Editing an antibody against a bacterial archease

The target was a bacterial archease domain-containing protein: MDYRFVDHTGDFALEVEAADPEAAVEATARGLLHLLTDAPESVREVETRPITLEALDGASLLVELGNELLYLFEAEGFLWSRLVLTPGGPSPMEGALEGTLHGEPFDPSRHPIARPFKAVTHHGALLRSDAAGTEARIIVDL

The starting antibody Fv, with VH and VL each numbered sequentially, was: VH: EVQLQESGAELVRPGTSVKMSCKAAGYTFERYIMGWVKQRPGHGLEWIGDIVALFSFINYNEKFKGKATLTADTSSSTAYMQLSSLTSEDSALYYCARAGDGFFTGFAYWGQGTLVTVSA VL: DIVMTQSPASLSASVGETVTITCRASENIRERLTWYQQKQGKSPQLLVYNADNLAEGVPSRFSGSGSGTQFSLKINSLQPEDFGSYYCQHLRNGKFTFGTGTKLEIK

Structure prediction before any mutation:
Amino acid sequence: MDYRFVDHTGDFALEVEAADPEAAVEATARGLLHLLTDAPESVREVETRPITLEALDGASLLVELGNELLYLFEAEGFLWSRLVLTPGGPSPMEGALEGTLHGEPFDPSRHPIARPFKAVTHHGALLRSDAAGTEARIIVDL
Amino acid sequence: EVQLQESGAELVRPGTSVKMSCKAAGYTFERYIMGWVKQRPGHGLEWIGDIVALFSFINYNEKFKGKATLTADTSSSTAYMQLSSLTSEDSALYYCARAGDGFFTGFAYWGQGTLVTVSA
Amino acid sequence: DIVMTQSPASLSASVGETVTITCRASENIRERLTWYQQKQGKSPQLLVYNADNLAEGVPSRFSGSGSGTQFSLKINSLQPEDFGSYYCQHLRNGKFTFGTGTKLEIK
Repeated sequence: MDYRFVDHTGDFALEVEAADPEAAVEATARGLLHLLTDAPESVREVETRPITLEALDGASLLVELGNELLYLFEAEGFLWSRLVLTPGGPSPMEGALEGTLHGEPFDPSRHPIARPFKAVTHHGALLRSDAAGTEARIIVDL
Repeated sequence: EVQLQESGAELVRPGTSVKMSCKAAGYTFERYIMGWVKQRPGHGLEWIGDIVALFSFINYNEKFKGKATLTADTSSSTAYMQLSSLTSEDSALYYCARAGDGFFTGFAYWGQGTLVTVSA
Repeated sequence: DIVMTQSPASLSASVGETVTITCRASENIRERLTWYQQKQGKSPQLLVYNADNLAEGVPSRFSGSGSGTQFSLKINSLQPEDFGSYYCQHLRNGKFTFGTGTKLEIK
């Protein structure tokens, strides 16, 4: 697994390690699904939705991504399985992304929700990249 | 205070399985990483895997996939490890260990170890 | 996989001496390096996390340093209770691999 869950003073940190910033962003989306449900594999990839986000920096971009995914689930009933960033698109390190979400409409009879969360917060958010690879972290308010 | 109490020593035959336990106290069991570590004489420490019970989130060292199975029971605050298809190479002292507070702090609290002896 | 090599494998020293144990990672692990002490017949104990932060209750004669691929644990003015085995551990790529170990023995 390229992500881990770590206790953070009553909230949870989702921590990611990946080869590059794009992979770290994509893994953050997978980790957030696993936080939401104990059965992330239950989400079929039968529908796609474009996603474009801009933020002040890479850490803020991760926060905006998490809250956008939560919005799509809660307000529009779309449950993501995978994020695929557009090759050659804007750099997450500069606070931008362009990509495609793969998933399906939420179905309560097929998609167990174990841990609904309220928000992703800016506190402790991190996106760091160097020759050793990329690290990402977000704090999720349960 | 954090306390980890492991189950007692096991004497078992090759080809069988053994299941050991680690009972936790003094913290919210299901929220923390609980790891398992093998120590054979002369071989140092080996990380087997870890579990976060709240998420049923399990990571294994590839060397121990198929050998070790990690589970947890939140209602009793107990982590379990089962070792299958035992051989003499599985004779070792097995620790449970809880991660520290905060990010990537390593294993801050350790059980006393469960000695497993596999003999014909 | 990232290989963690400690040196020396064993070391003899007298009470009051200063010793340095090293740990080398085969790949850059940034500061994600932890040190443990294991006294004979006891469970391991956390000494240092994130390369240079002392765990609670660890005497100030212990210090960790390094980043990237090269790390050291220094023990000033050795005490009788410091003899035992020392292990480093990396915390990269979702793995918690231990080093090969260093046995510190009384001379």

Every structure and every effect of a sequence change described here came from computational prediction, and none was measured.

We began with VL F96G, in CDR-L3, where the phenylalanine rested against the target's Arg4. With this edit, the complex was predicted to be less stable. Glycine made no lasting contact, and VH Tyr32 also lost its hydrogen bond to the target's Asp7. An aromatic ring offers arginine a broad surface to lie on, and removing it probably left Arg4 less well supported. The starting design remained our reference, the best design so far, on which each new edit was made.

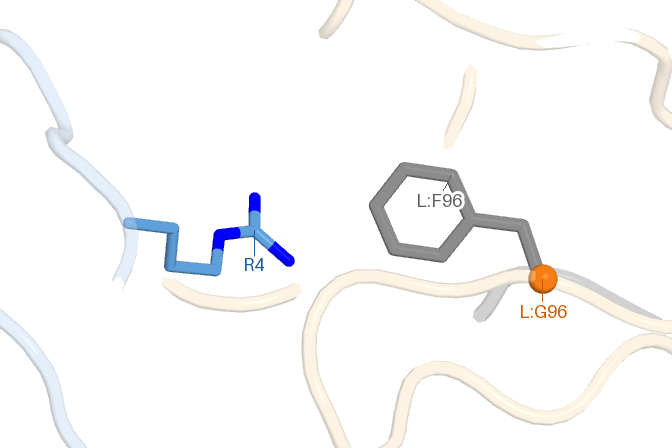
VL F96G beside the target's Arg4, with the old side chain in gray, the new one in orange and target residues in blue. Throughout, dashed lines are the polar contacts of just the one model drawn; the text goes by what most predictions agree on, which may be fewer bonds.

Round two was VH I33A, in CDR-H1, where isoleucine only grazed the target's Arg4 and Phe5. The predicted effect on binding was essentially no change. Alanine had no persistent contact with the target, which suggested that the isoleucine had contributed little. We kept the reference.

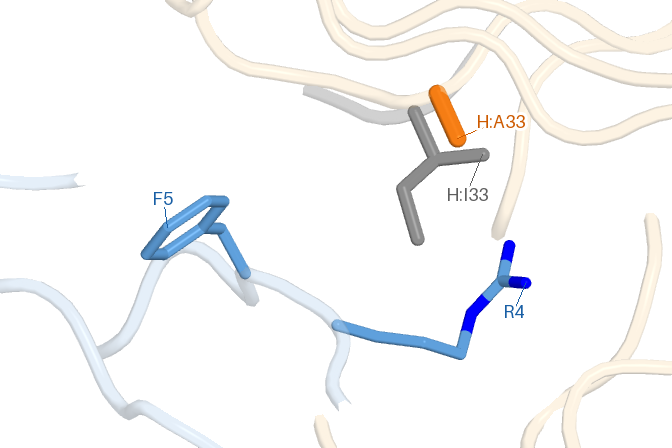
VH I33A with the target's Arg4 and Phe5.

Next came VH R31V + VL R30K. VH Arg31, in CDR-H1, formed a salt bridge with the target's Asp7, hydrogen-bonded to the backbone of Gly10 and Asp11, and lay against Gly10 and Phe12. VL Arg30, in CDR-L1, paired with the target's Asp130 and Glu135 and bonded to the Gly133 backbone, though it sat near the like-charged Arg128. Introducing both edits brought a steep decline in predicted binding. No reliable pose emerged, so there were no new contacts to read. Valine cannot reproduce an arginine's polar network, a plausible cause, but the two edits could not be separated. Both were dropped.

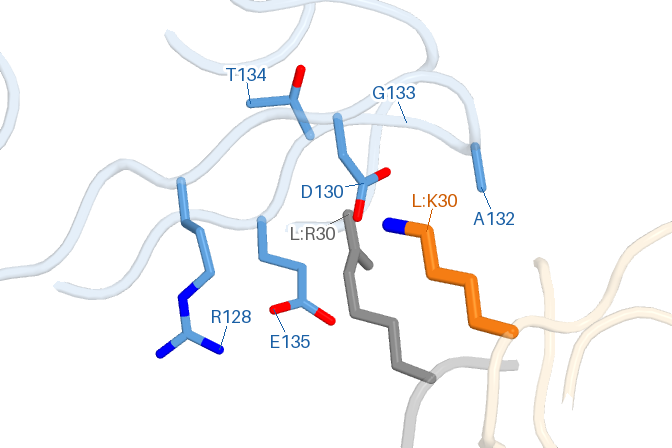
VL R30K with the target's Arg128, Asp130, Gly133 and Glu135.

Round four was VL N93L + G94N, in CDR-L3. Both old residues used only their backbones, VL Asn93 bonding to the target's Glu17 and VL Gly94 to its Arg4. In the prediction, this variant bound more strongly than the reference. Leucine kept the Glu17 bond and added packing there. The new asparagine leaned on Arg4 and hydrogen-bonded to it and to the backbone of Met1 and Tyr3. Both side chains now had work to do, which probably explained the gain, and the pair entered the reference.

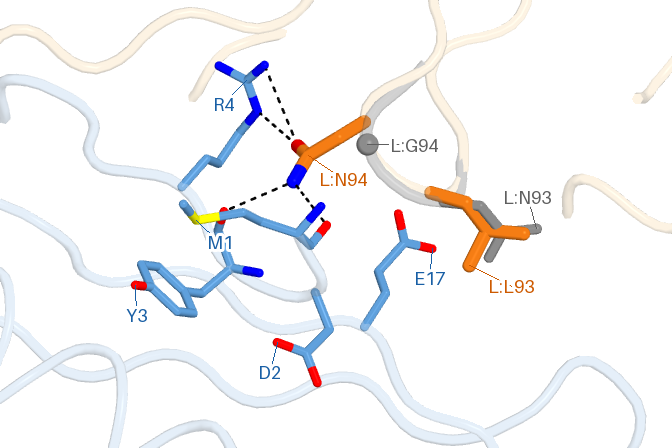
VL N93L + G94N with the target's Met1 through Arg4 and Glu17.

Then we had VH I33D + G102L. VH Ile33 brushed the target's Arg4 through Val6, and VH Gly102, in CDR-H3, brushed Val6 through His8. This variant came out level in predicted affinity. Aspartate made a salt bridge with Arg4, leucine found no regular partner, and VH Tyr32 lost its bond to Asp7. Gains and losses may have cancelled, and the reference stood.

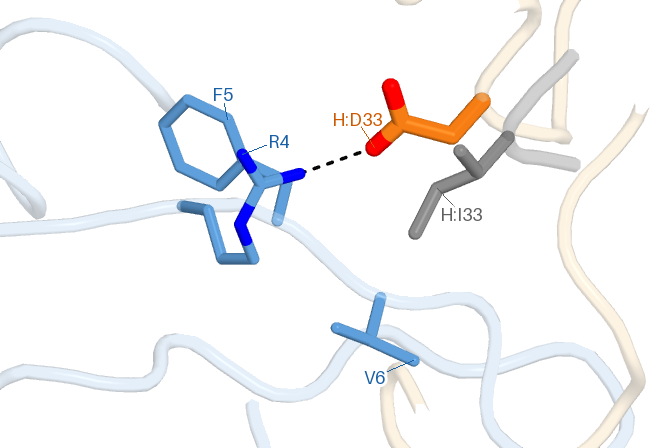
VH I33D with the target's Arg4, Phe5 and Val6.

Round six was VL E31N + N94D. VL Glu31, in CDR-L1, formed a salt bridge with the target's Arg128, while VL Asn94 held Arg4 and the nearby backbone. Once the binder acquired these edits, the modelled complex was less stable. VL Asn31 no longer engaged the target, and VL Asp94 touched only Met1, despite a charge that might have suited Arg4. Losing either arginine contact could have accounted for the decline, and we kept neither edit.

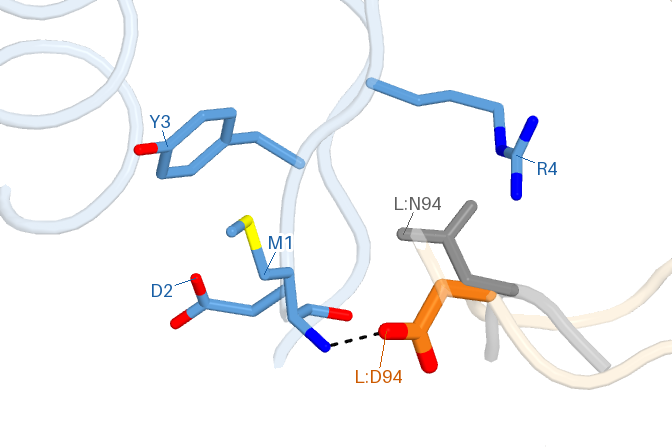
VL N94D with the target's Met1, Asp2, Tyr3 and Arg4.

In round seven, VH I33E + F103L changed the lightly touching isoleucine and a CDR-H3 ring that lay across the target's His8, Ala13, Arg137 and Ile139. The computed verdict on binding was no real change. Leucine settled against Val6, Glu15 and Arg137. Glutamate paired with Arg4, but VH Asp50 and VL Asn94 lost their bonds to that same arginine, so the edit seemed to exchange one partner for others. The reference stayed.

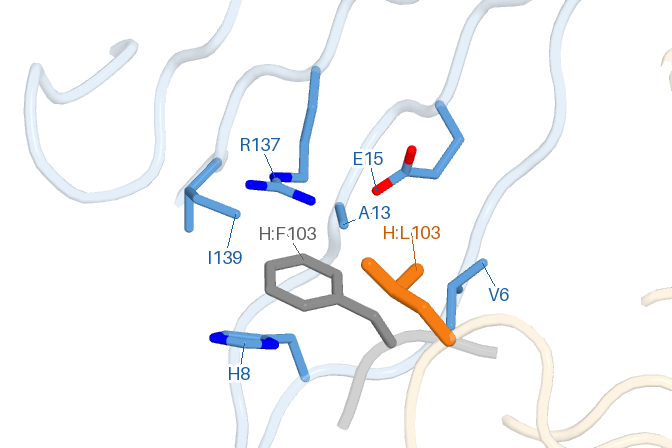
VH F103L with the target's Val6, His8, Ala13, Glu15, Arg137 and Ile139.

Round eight was VH V52F, in CDR-H2, where valine just reached the target's Phe5. The edit produced a decline in predicted binding. The ring did pack against Phe5, Val6 and Phe12, but VH Tyr32 lost its bond to Asp7 and VL Leu93 its bond to Glu17. The extra bulk may have nudged the binder out of position, so valine stayed.

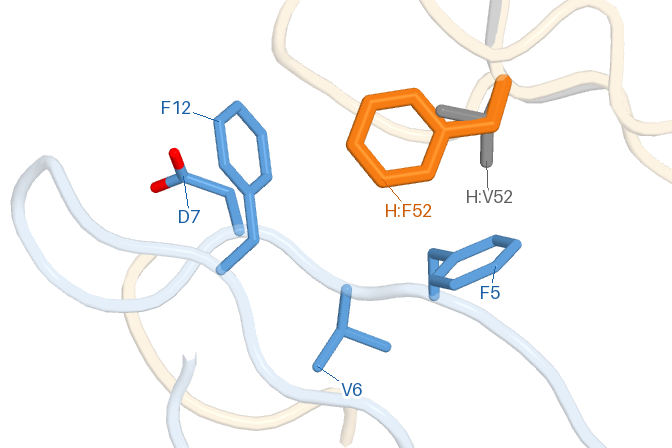
VH V52F with the target's Phe5, Val6, Asp7 and Phe12.

Next was VH R31M + VL L91E. VH Arg31 held its network around the target's Asp7, and VL Leu91, in CDR-L3, had only fleeting contact with Glu17. This variant appeared, in the model, to bind less strongly than the reference. Methionine preserved the packing on Asp7, Gly10 and Phe12 but neither the salt bridge nor the hydrogen bonds. Glutamate paired with Arg4, again as VH Asp50 and VL Asn94 let go. I would infer that VH position 31 needed its polar tip, although the glutamate may have shared the blame. Neither edit was retained.

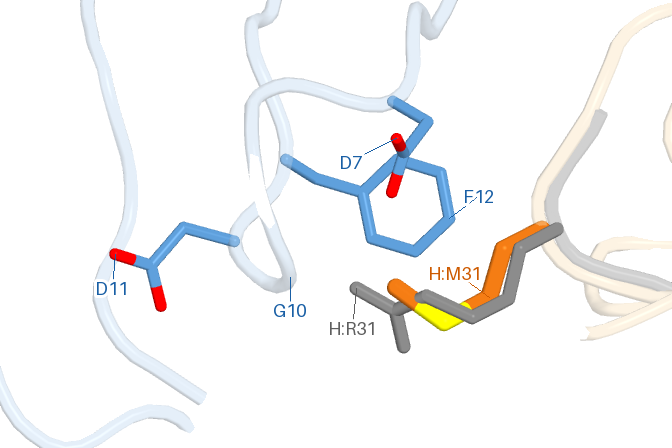
VH R31M with the target's Asp7, Gly10, Asp11 and Phe12.

Round ten was VH L54N + F104L. VH Leu54, in CDR-H2, packed against the target's Phe12 and bonded through its backbone to Arg115, while VH Phe104, in CDR-H3, rested on Val6. The variant registered a loss in predicted affinity. Asparagine kept the backbone bond but gave up Phe12, and the new leucine touched Arg4 and Val6. A polar residue was probably a poor neighbor for Phe12, though the smaller side chain at VH 104 may also have mattered. The reference was unchanged.

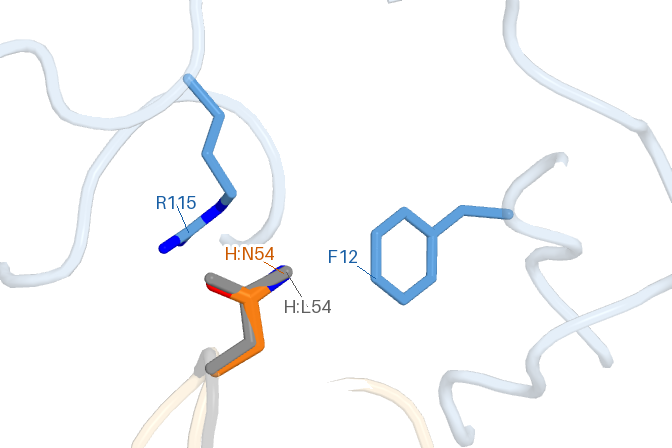
VH L54N with the target's Phe12 and Arg115.

Round eleven was VL R32Y + N94Y. VL Arg32, in CDR-L1, made a salt bridge with the target's Glu135, and VL Asn94 sat against Arg4. With both tyrosines in place, the complex was expected to be much less stable. Yet VL Tyr32 hydrogen-bonded to Arg128 and Glu135, and VL Tyr94 spread over Met1 through Arg4 with several bonds to the target's backbone. Meanwhile the salt bridge vanished, and VL Arg92 and Leu93 lost contacts with Glu17. Those losses, perhaps with some crowding, apparently outweighed the added surface, and we set the pair aside.

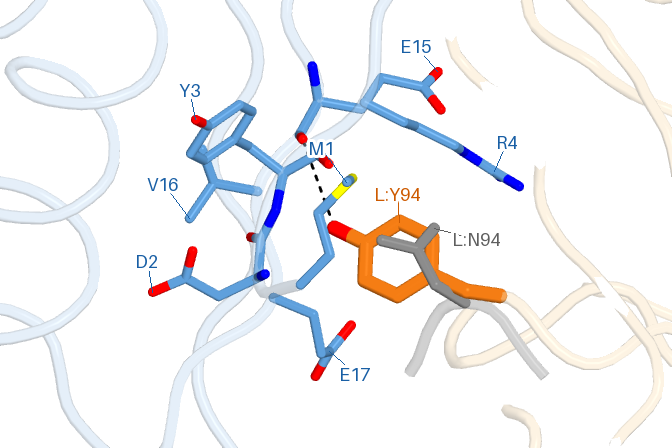
VL N94Y with the target's Met1 through Arg4 and Glu15 through Glu17.

Then came VH F103Y + VL N28G. VH Phe103 covered the target's His8, Ala13, Arg137 and Ile139, and VL Asn28, in CDR-L1, touched Ala132. The prediction for binding was little or no change. Tyrosine kept the ring's contacts except Ile139, while glycine scarcely reached Ala132. Both positions seemed tolerant, though the contacts did not explain why VH Asp50 and VL Phe96 could leave Arg4 without a clear cost. The reference held.

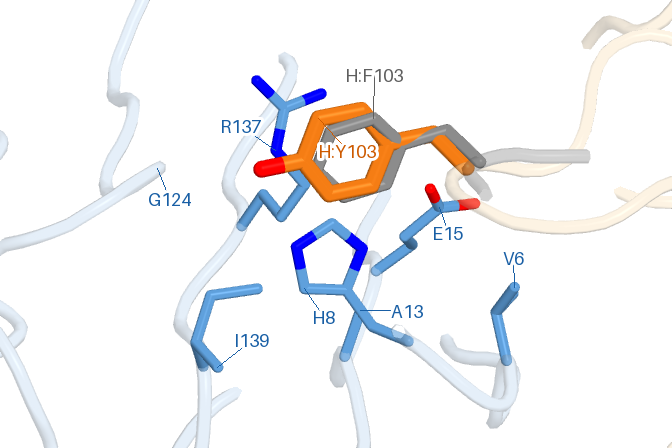
VH F103Y with the target's His8, Ala13, Arg137 and Ile139.

Round thirteen, VH F103I + VL F96Y, replaced that same CDR-H3 ring and the one on the target's Arg4. Together these gave a decline in modelled binding. VL Tyr96 still packed on Arg4, and isoleucine touched Val6, Glu15 and Arg137, just as leucine had in a neutral round. The local contacts therefore explained little, although VH Tyr32 lost Asp7 and VL Glu31 lost Arg128. We discarded both edits.

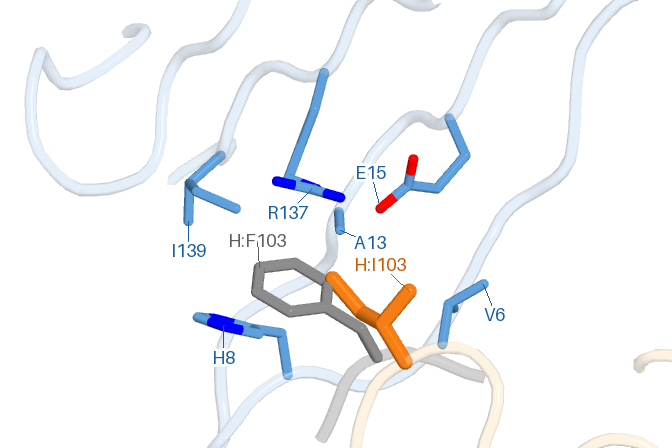
VH F103I with the target's Val6, His8, Ala13, Glu15, Arg137 and Ile139.

Round fourteen was VH F55Q, in CDR-H2, where the ring nestled among the target's Phe5, Phe12, Leu35 and Arg115. This variant was predicted to bind far less strongly than the reference. Glutamine reached all of those except Leu35, and VL Arg32 lost its salt bridge with Glu135. Burying a polar amide in this largely hydrophobic patch was probably costly, and phenylalanine stayed.

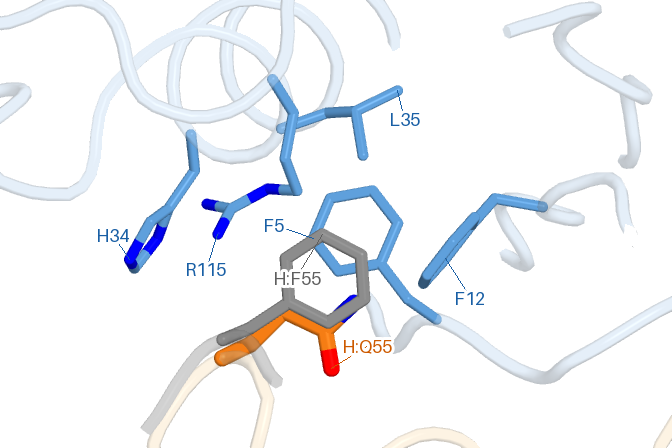
VH F55Q with the target's Phe5, Phe12, His34, Leu35 and Arg115.

Next, VH F57K changed another CDR-H2 ring, which lay on the target's Met1, Tyr3, Arg4, Phe5 and His34. The result was a gain in predicted affinity. Lysine formed a salt bridge with Asp2 and a hydrogen bond to the Tyr3 backbone, while still packing on Tyr3 and Phe5. Its long hydrocarbon stem and charged tip apparently suited this mixed surface, and it joined the reference.

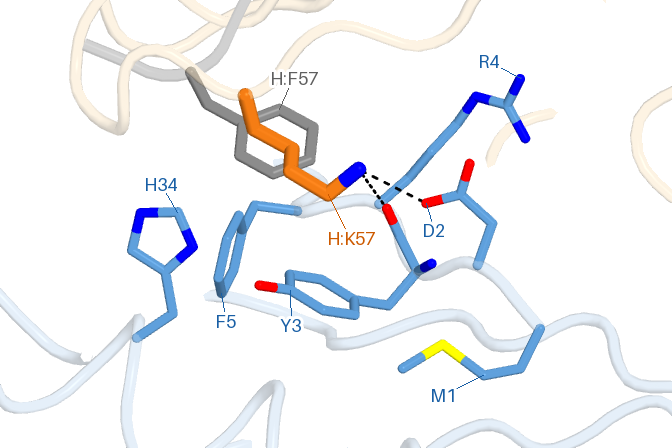
VH F57K with the target's Met1 through Phe5 and His34.

Round sixteen was VH S56N + VL R30F. VH Ser56, in CDR-H2, had no regular target contact. VL Arg30 now paired with the target's Asp130 and bonded to the Ser129 backbone, but pressed against the positive Arg128. With these edits, the complex was predicted to be more stable. Asparagine stayed clear of the target, and phenylalanine packed on Arg128. Elsewhere, VH Gly102 gained backbone bonds to Asp7 and His8. Replacing a repulsive charge with a ring was a likely benefit, though an indirect effect of VH Asn56 could not be excluded. Both were carried forward.

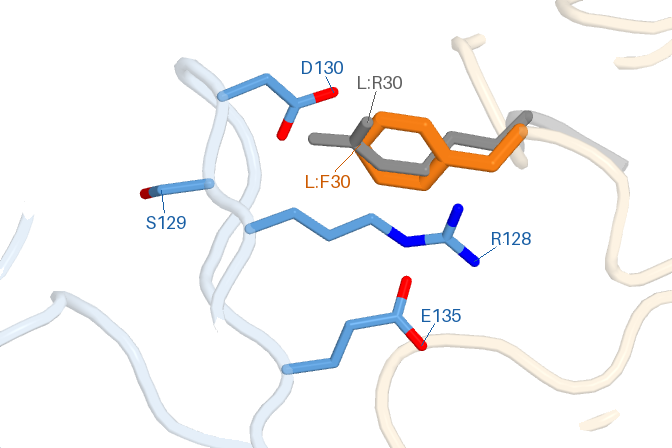
VL R30F with the target's Arg128, Ser129, Asp130 and Glu135.

That made the best design overall, with VH S56N + F57K and VL R30F + N93L + G94N. Its modelled interface was confident, and it was predicted to bind far better than the start.

Its sequence was: VH: EVQLQESGAELVRPGTSVKMSCKAAGYTFERYIMGWVKQRPGHGLEWIGDIVALFNKINYNEKFKGKATLTADTSSSTAYMQLSSLTSEDSALYYCARAGDGFFTGFAYWGQGTLVTVSA VL: DIVMTQSPASLSASVGETVTITCRASENIFERLTWYQQKQGKSPQLLVYNADNLAEGVPSRFSGSGSGTQFSLKINSLQPEDFGSYYCQHLRLNKFTFGTGTKLEIK

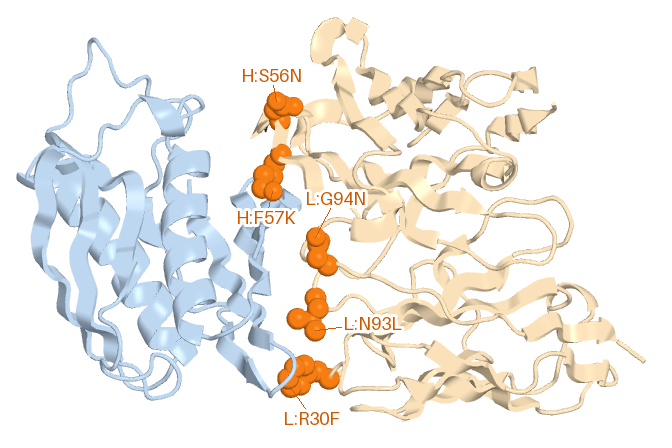
The final complex, with the target in pale blue, the binder in pale orange and the side chains that differ from the start as orange spheres.

So what did this target want? The clearest predictions came from single edits. They favored an aromatic ring at VH 55 in the hydrophobic patch of Phe5, Phe12 and Leu35, another at VL 96 against Arg4, and lysine at VH 57 to reach Asp2.

Paired edits, with less certainty, favored arginine at VH 31 for the target's Asp7 and neighboring loop, and leucine at VH 54 for Phe12. On the other chain, they favored phenylalanine at VL 30 and glutamate at VL 31 beside Arg128, arginine at VL 32 for Glu135, leucine at VL 93 near Glu17, and a compact, neutral asparagine at VL 94 for Arg4. VH 33 accepted several side chains, and VH 103 tolerated tyrosine or leucine.

The predictions argued against polar residues in the hydrophobic patch and against bulky rings at VH 52 and perhaps VL 94. Extra acidic residues around Arg4 never came with a net gain, and new contacts often came at the expense of existing bonds to Arg4, Asp7 or Glu17.